User: The target is a bacterial DUF1905 domain-containing protein: MKEPGINYQFSAKVCHHSSSPEMPGWMLVLLPKKLSFEIRKLFKELEEGWGRMKVIAQIGKSEWRTAIWFDTKQGTYLLPIKAEIRKKEQIVKDQVVNIVIMINI

The starting binder is a nanobody: QVQLQESGGGLVQAGGSLRLSCAASGRGFLIPPMGWYRQAPGKERELVATIGILGSTDYADSVRGRFTIARDNAKNTVYLQMNSLNPEDTAVYYCNAQALSDDDDSAYDYWGQGTQVTVSS

The two are predicted to dock like this:
Amino acid sequence: MKEPGINYQFSAKVCHHSSSPEMPGWMLVLLPKKLSFEIRKLFKELEEGWGRMKVIAQIGKSEWRTAIWFDTKQGTYLLPIKAEIRKKEQIVKDQVVNIVIMINI
Amino acid sequence: QVQLQESGGGLVQAGGSLRLSCAASGRGFLIPPMGWYRQAPGKERELVATIGILGSTDYADSVRGRFTIARDNAKNTVYLQMNSLNPEDTAVYYCNAQALSDDDDSAYDYWGQGTQVTVSS
């Protein structure tokens, strides 16, 4: 392995966001603002399109490929937590979870 | 999974306006981050405008102030309002959605077929 990824660990509260009351919403966390700025400063060239960055995320025993998206109004990256992971790790809205993300450079 | 249908392209004189639409559909659909790209002949595809999960918007510098992206969540449709068009805006415009897939734990891009915008001088 020539260039291992960089790991970031943080805690965040799980939030629910629905863009339509008739549709299921997103369950997501916001990365801390200081961490988001550090990541963007170091890895902005890895962002795809409009601020998407592929990562490997870990919560508890679950590890999965996903992405973070930079949100310009929040000034932070967002990490969605897909339903399979929420079920396996018993994650609910408003729970504070400890998260590791790996960004490969 | 996600299907994207673009409309609203056409021929317009310089200084004119067009509105593009991109309707998104699919089973089990969450409203994804969506955006518009464009590709002029002989050039690489470039990002034009985006609207994120929480509704935040961003624009390429070349279109900022002239183009506006908006989302109608009730219709699962994203619009690109293009004002003050000039010939350099001539391109095929593509709608893109950045969905997450459960199948292989990766993010996927979904693309529309493209709609031609031609701006005559």

Where do they meet?

Reply: The site centres on target Trp26, Trp50 and Trp69, with polar residues such as Arg52, Asp71 and Lys82 alongside. All three binder CDR loops and some framework residues touch it. Numbering is sequential along each chain, and mutations always refer to the binder. Every structure and binding change here is computed, not observed.

User: Does L54F/S106G/D109N give better affinity than the start?

Reply: No, predicted affinity is far poorer, so the start remains the running best. Binder Leu54 in CDR2 lies against target His17, Gln74 and Leu78. In CDR3, Asp109 forms a salt bridge with target Arg52, while Ser106 has no stable partner. The variant cannot be placed reliably, so crowding by phenylalanine and the lost charge are only possible causes.

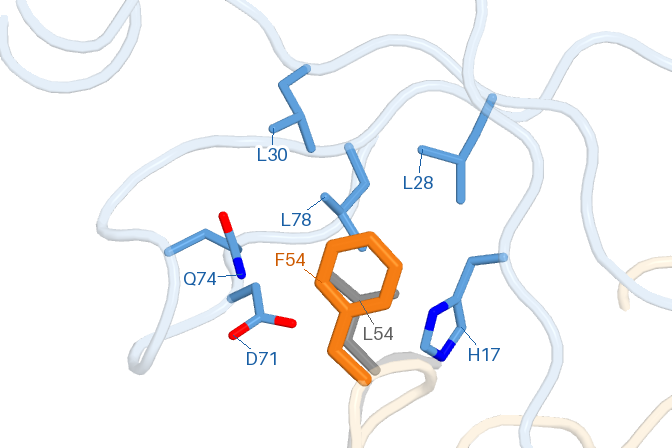
L54F near target His17, Gln74 and Leu78, with the old side chain gray, the new orange and target residues blue. Here and below, any dashes link polar atoms that lie close in one sampled model; the text counts only contacts that most of the models share.

User: Does D102G/D109F make the binder stick better?

Reply: No, modelled binding is worse, with no dependable structure. Binder Asp102 in CDR3 only grazes target Lys82, while binder Asp109 pairs with target Arg52. Removing two acids near basic residues may weaken the attraction.

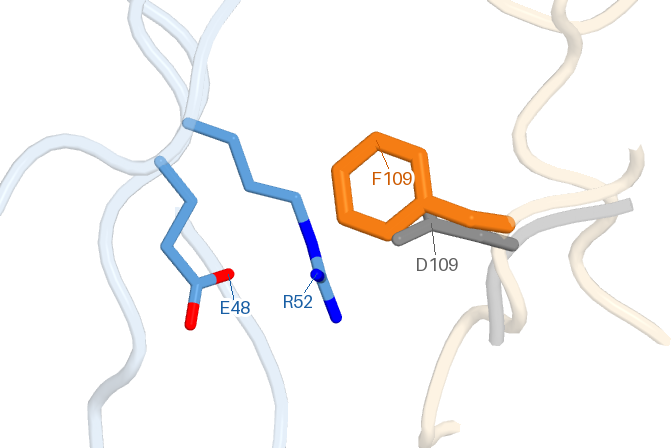
D109F near target Glu48 and Arg52.

User: Is G35A/I53L/L100F neutral for binding?

Reply: No, it is predicted to be detrimental. Binder Gly35 in CDR1 brushes target Trp50, and binder Ile53 and Leu100 both rest on target Trp26 and Trp69. The replacements are hydrophobic, so shape may be the problem, though their placement is uncertain.

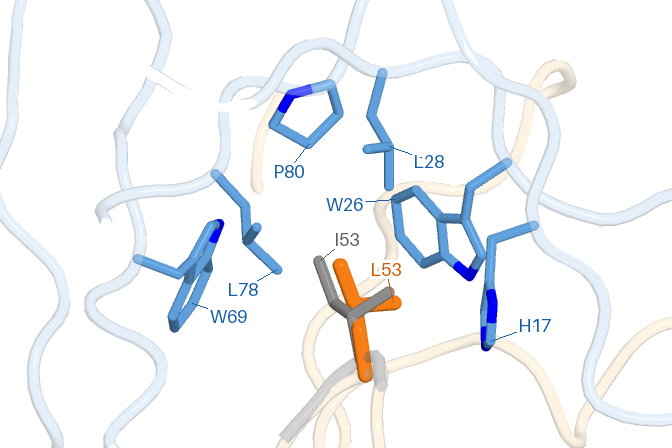
I53L near target His17, Trp26 and Trp69.

User: Characterise the binding outcome of G35E/S56N.

Reply: Predicted binding is severely impaired, and no clear pose emerges. Glutamate could force bulk and charge against target Trp50. Binder Ser56 in CDR2 hydrogen-bonds to target Asp71, a bond the longer asparagine may not reproduce.

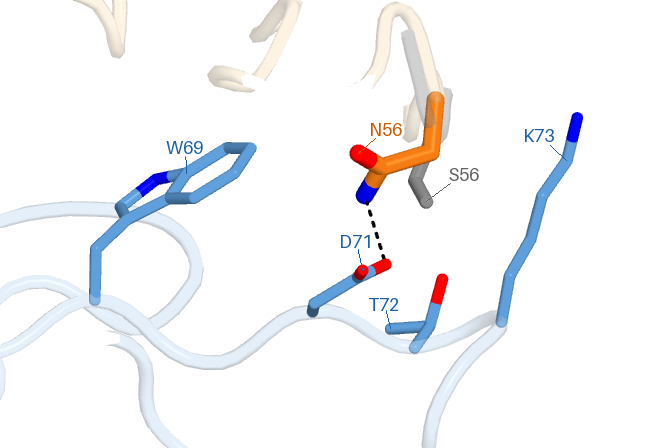
S56N near target Asp71, Thr72 and Lys73.

User: Is Q98E/L100I/D103S worse than the running best?

Reply: Yes, it is computed to be far worse. In CDR3, Gln98 hydrogen-bonds to target Trp50 and Trp69, Leu100 contacts target Trp26 and Trp69, and Asp103 has no lasting contact. The new geometry is unresolved; a charge between tryptophans may be costly, but this step isolates no mutation.

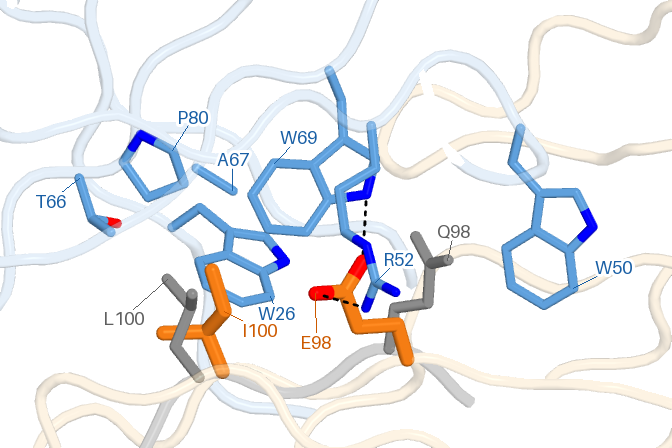
Q98E/L100I near target Trp26, Trp50 and Trp69.

User: Is G35R/L100F tolerated without loss of affinity?

Reply: No, a large loss is expected, with no trustworthy pose. Arginine may not fit where binder Gly35 approaches target Trp50, and phenylalanine adds bulk beside target Trp26 and Trp69. Three different replacements of that glycine now appear in losing variants, suggesting limited room.

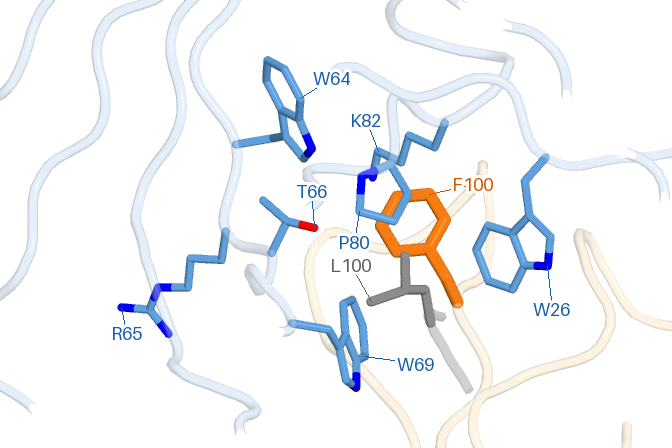
L100F, laid onto the earlier design's pose, near target Trp26, Trp69 and Pro80.

User: Does M34V/N96H/S101N improve affinity?

Reply: No, predicted affinity is poorer. Binder Asn96 sits against target Trp50, which binder Met34 only skims, and binder Ser101 has no steady partner. Histidine might crowd the tryptophan, but there is no reliable structure to show it.

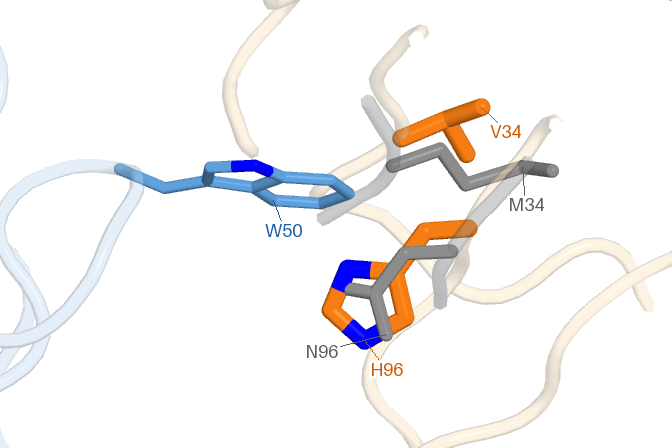
M34V/N96H near target Trp50.

User: Does I53V/L54Q tighten binding?

Reply: No, modelled binding is much weaker and the pose is uncertain. Valine shortens the CDR2 side chain touching target Trp26 and Trp69, while glutamine puts a polar group beside target Leu78. Both could erode hydrophobic packing.

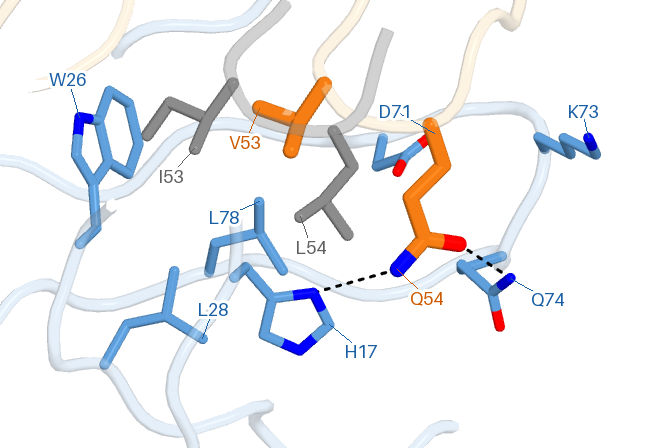
I53V/L54Q near target His17, Trp26 and Leu78.

User: Is P33W/D102E a neutral change?

Reply: No, it is predicted to be beneficial and becomes the running best. Binder Trp33 in CDR1 contacts target Trp50 and Trp69, as proline does, but offers a broad aromatic face. Where aspartate only grazes target Lys82, the longer Glu102 lies against target Trp26, Lys82 and Ala83 and hydrogen-bonds to the backbone of Ala83 and Glu84. The pose also shifts, bringing binder Leu30 onto target Pro80 and binder Pro32 onto target Trp69. Either mutation could account for the gain.

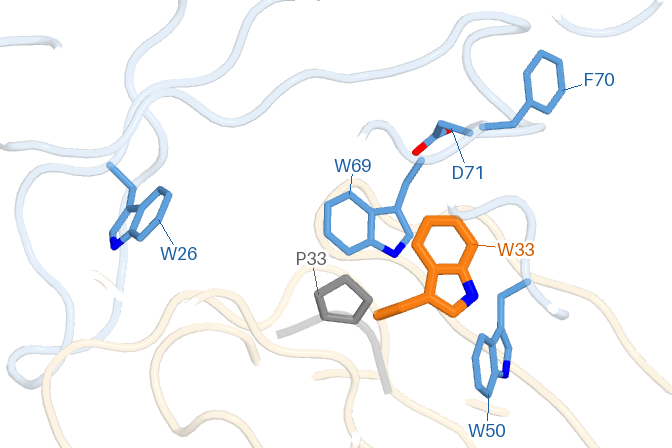
P33W near target Trp50 and Trp69.

User: What does F29S/Q98V do to binding?

Reply: It greatly impairs predicted binding. Serine removes the CDR1 ring resting on target Met23, and valine cannot make the side-chain hydrogen bond from binder Gln98 to target Trp69. The variant has no convincing pose, and the two effects cannot be separated here.

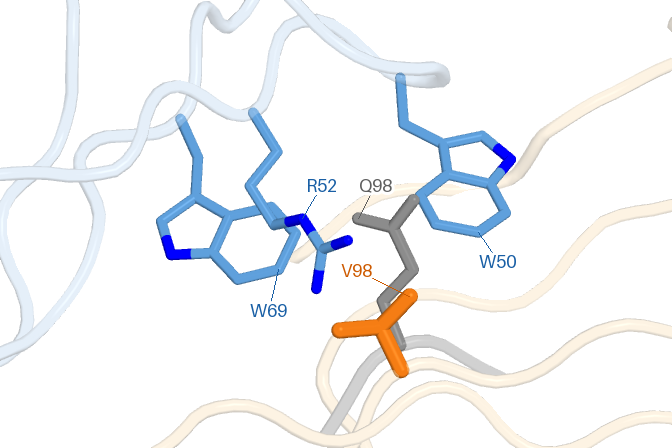
Q98V near target Trp50, Arg52 and Trp69.

User: Does T50M/Q98V/S101L bind worse than the running best?

Reply: No, it is predicted to bind better, and all three mutations carry forward. Binder Met50 in CDR2 keeps threonine's contact with target Trp50, binder Val98 touches target Trp69 without the hydrogen bond, and binder Leu101 merely brushes target Trp26. Binder Trp33 gains a hydrogen bond to the target Trp50 backbone, while binder Asp109 loses its salt bridge.

Nonpolar cover for the tryptophans may outweigh the lost polar bonds. Q98V appears in both this step and the previous one, which casts suspicion on F29S there, although the accompanying mutations here could be compensating.

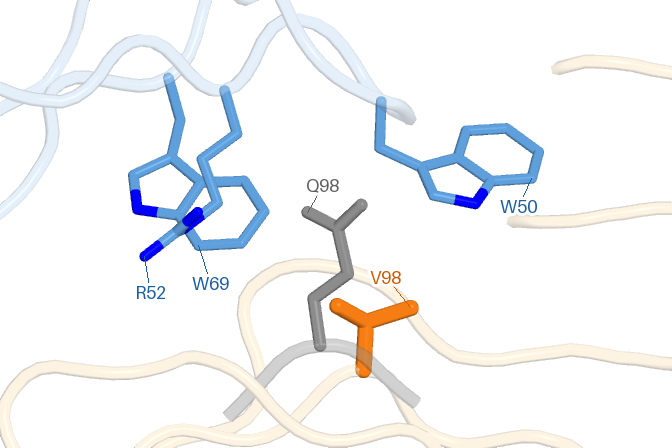
Q98V beside target Trp50, Arg52 and Trp69.

User: Is F29L/L54K/L100N tolerated?

Reply: No, computed affinity falls sharply, with no settled pose. Binder Phe29 now only skims target Trp26, but binder Leu54 meets target Leu78, and binder Leu100 covers target Trp26, Trp69 and Pro80. Charged or polar replacements probably suit these patches poorly, even with target Asp71 near the lysine.

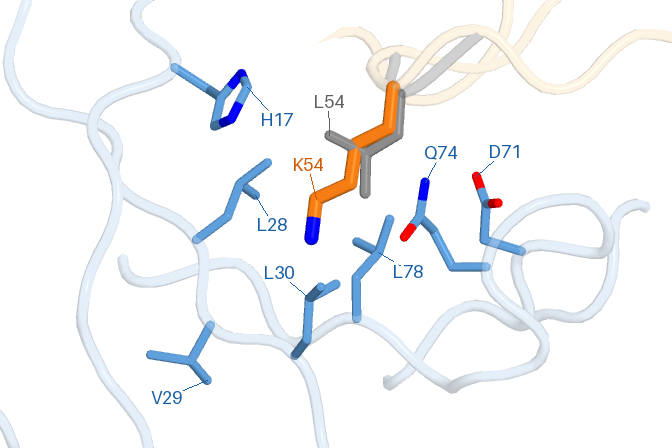
L54K, laid onto the earlier design's pose, near target His17, Asp71 and Leu78.

User: Does L54I/L101I give better affinity?

Reply: No, predicted affinity is far poorer. Binder Leu101 hardly touches the target, whereas binder Leu54 nestles among target His17, Asp71, Gln74 and Leu78, where branching nearer the backbone may fit badly. Without a reliable pose, the contacts do not explain so large a loss.

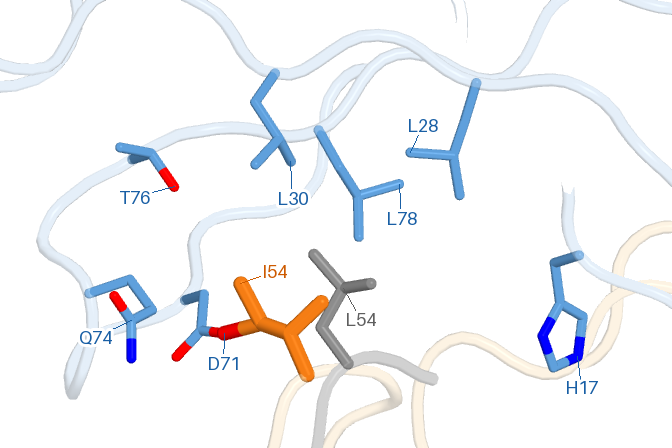
L54I near target His17, Gln74 and Leu78.

User: Does G28T/E102D make it stick better?

Reply: No, modelled binding stays roughly level, and the running best is kept. Binder position 28 in CDR1 makes only glancing contact either way. Binder Asp102 loses glutamate's packing and backbone hydrogen bond at target Ala83. That apparently costs little, hinting that Trp33 matters more in the earlier gain, unless threonine compensates here.

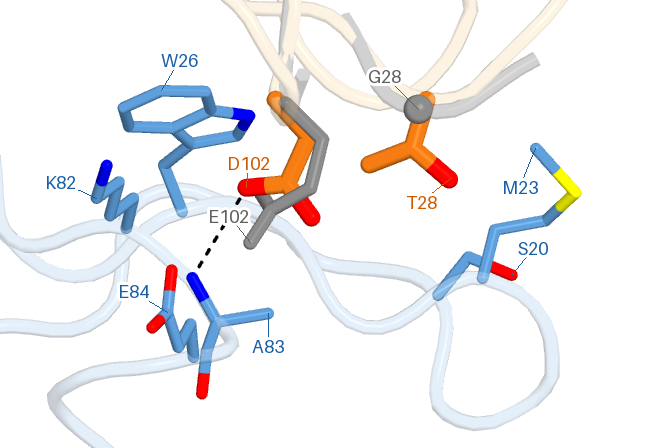
G28T/E102D near target Trp26, Lys82 and Ala83.

User: Is P32I/L100I neutral?

Reply: No, it is predicted to help and becomes the running best. Binder Ile32 keeps proline's contact with target Trp69, while binder Ile100 leaves that ring but stays on target Trp26 and Pro80. Binder Val98 now reaches target Trp50, and binder Asp105 gains a backbone hydrogen bond with target Arg52. The loops may fit the aromatic surface better together. L100I also occurs in an earlier losing variant, so it is at least acceptable in this setting.

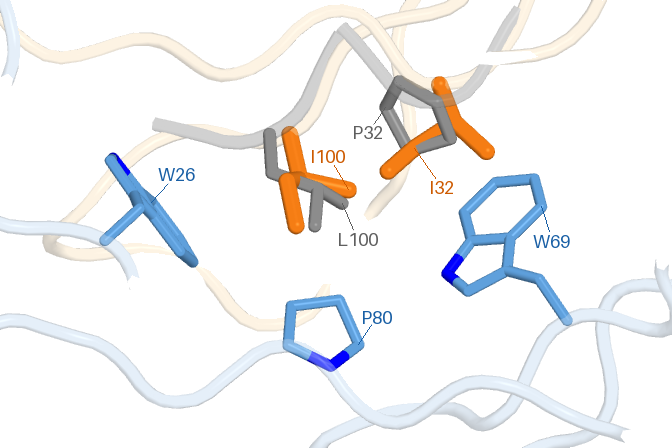
P32I/L100I near target Trp26, Trp69 and Pro80.

User: Characterise the outcome of F29Y/L30E/S56T.

Reply: Predicted binding is badly impaired, so the running best stands. Binder Leu30 packs against target Trp26 and Pro80, whereas glutamate only grazes target Gly25 and Trp26. Binder Thr56 keeps the hydrogen bond to target Asp71 but loses serine's bonds to target Thr72 and Lys73, and binder Tyr29 finds no stable partner. The pose shifts and the salt bridge to target Arg52 returns, seemingly too little to offset those losses.

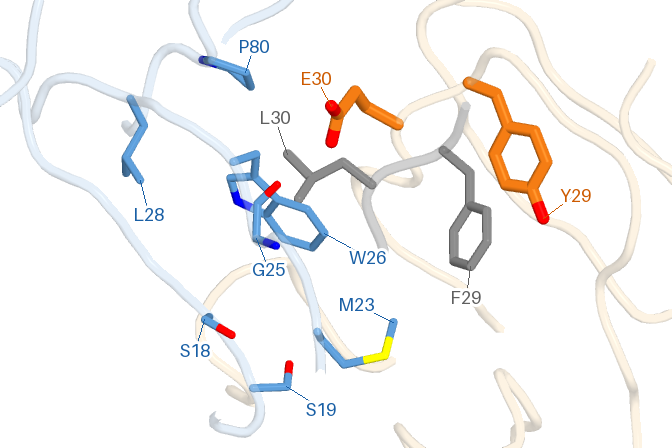
F29Y/L30E near target Met23, Trp26 and Pro80.

User: Which design is best overall?

Reply: The one carrying P32I/P33W/T50M/Q98V/L100I/S101L/D102E, predicted to bind far better than the start, with a confidently modelled interface: QVQLQESGGGLVQAGGSLRLSCAASGRGFLIIWMGWYRQAPGKERELVAMIGILGSTDYADSVRGRFTIARDNAKNTVYLQMNSLNPEDTAVYYCNAVAILEDDDSAYDYWGQGTQVTVSS

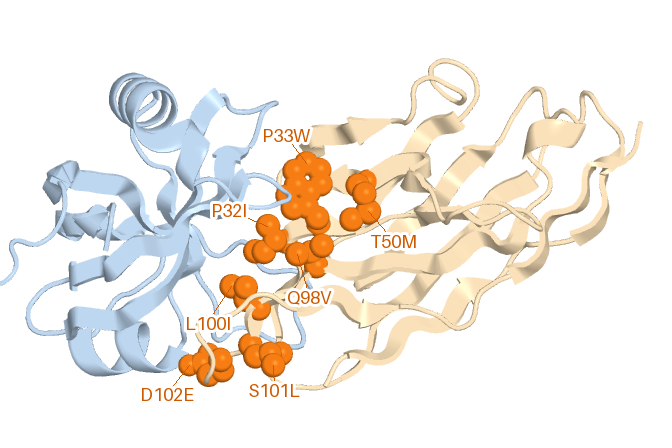
The final complex, with the target pale blue, the binder pale orange and side chains that differ from the start as orange spheres.

User: What does this target want from a binder?

Reply: The predictions favor hydrophobic cover for its tryptophans. Binder Trp33 supplies an aromatic face and, with nonpolar Ile32, Leu47, Met50 and Val98, covers target Trp50 and Trp69. Binder Leu30 and Ile100 supply aliphatic packing on target Trp26 and Pro80.

In CDR2, they favor keeping Leu54 against target Leu78 and the small Ser56 hydroxyl beside target Asp71 and Thr72. Binder Glu102 reaches the target backbone at Ala83 and Glu84, though aspartate seems acceptable, and the salt bridge to target Arg52 appears dispensable.

They argue against enlarging binder Gly35, replacing Leu54 or Phe29, or putting polar side chains at binder positions 30 and 100. Every step combines mutations, so each single-position preference remains an inference.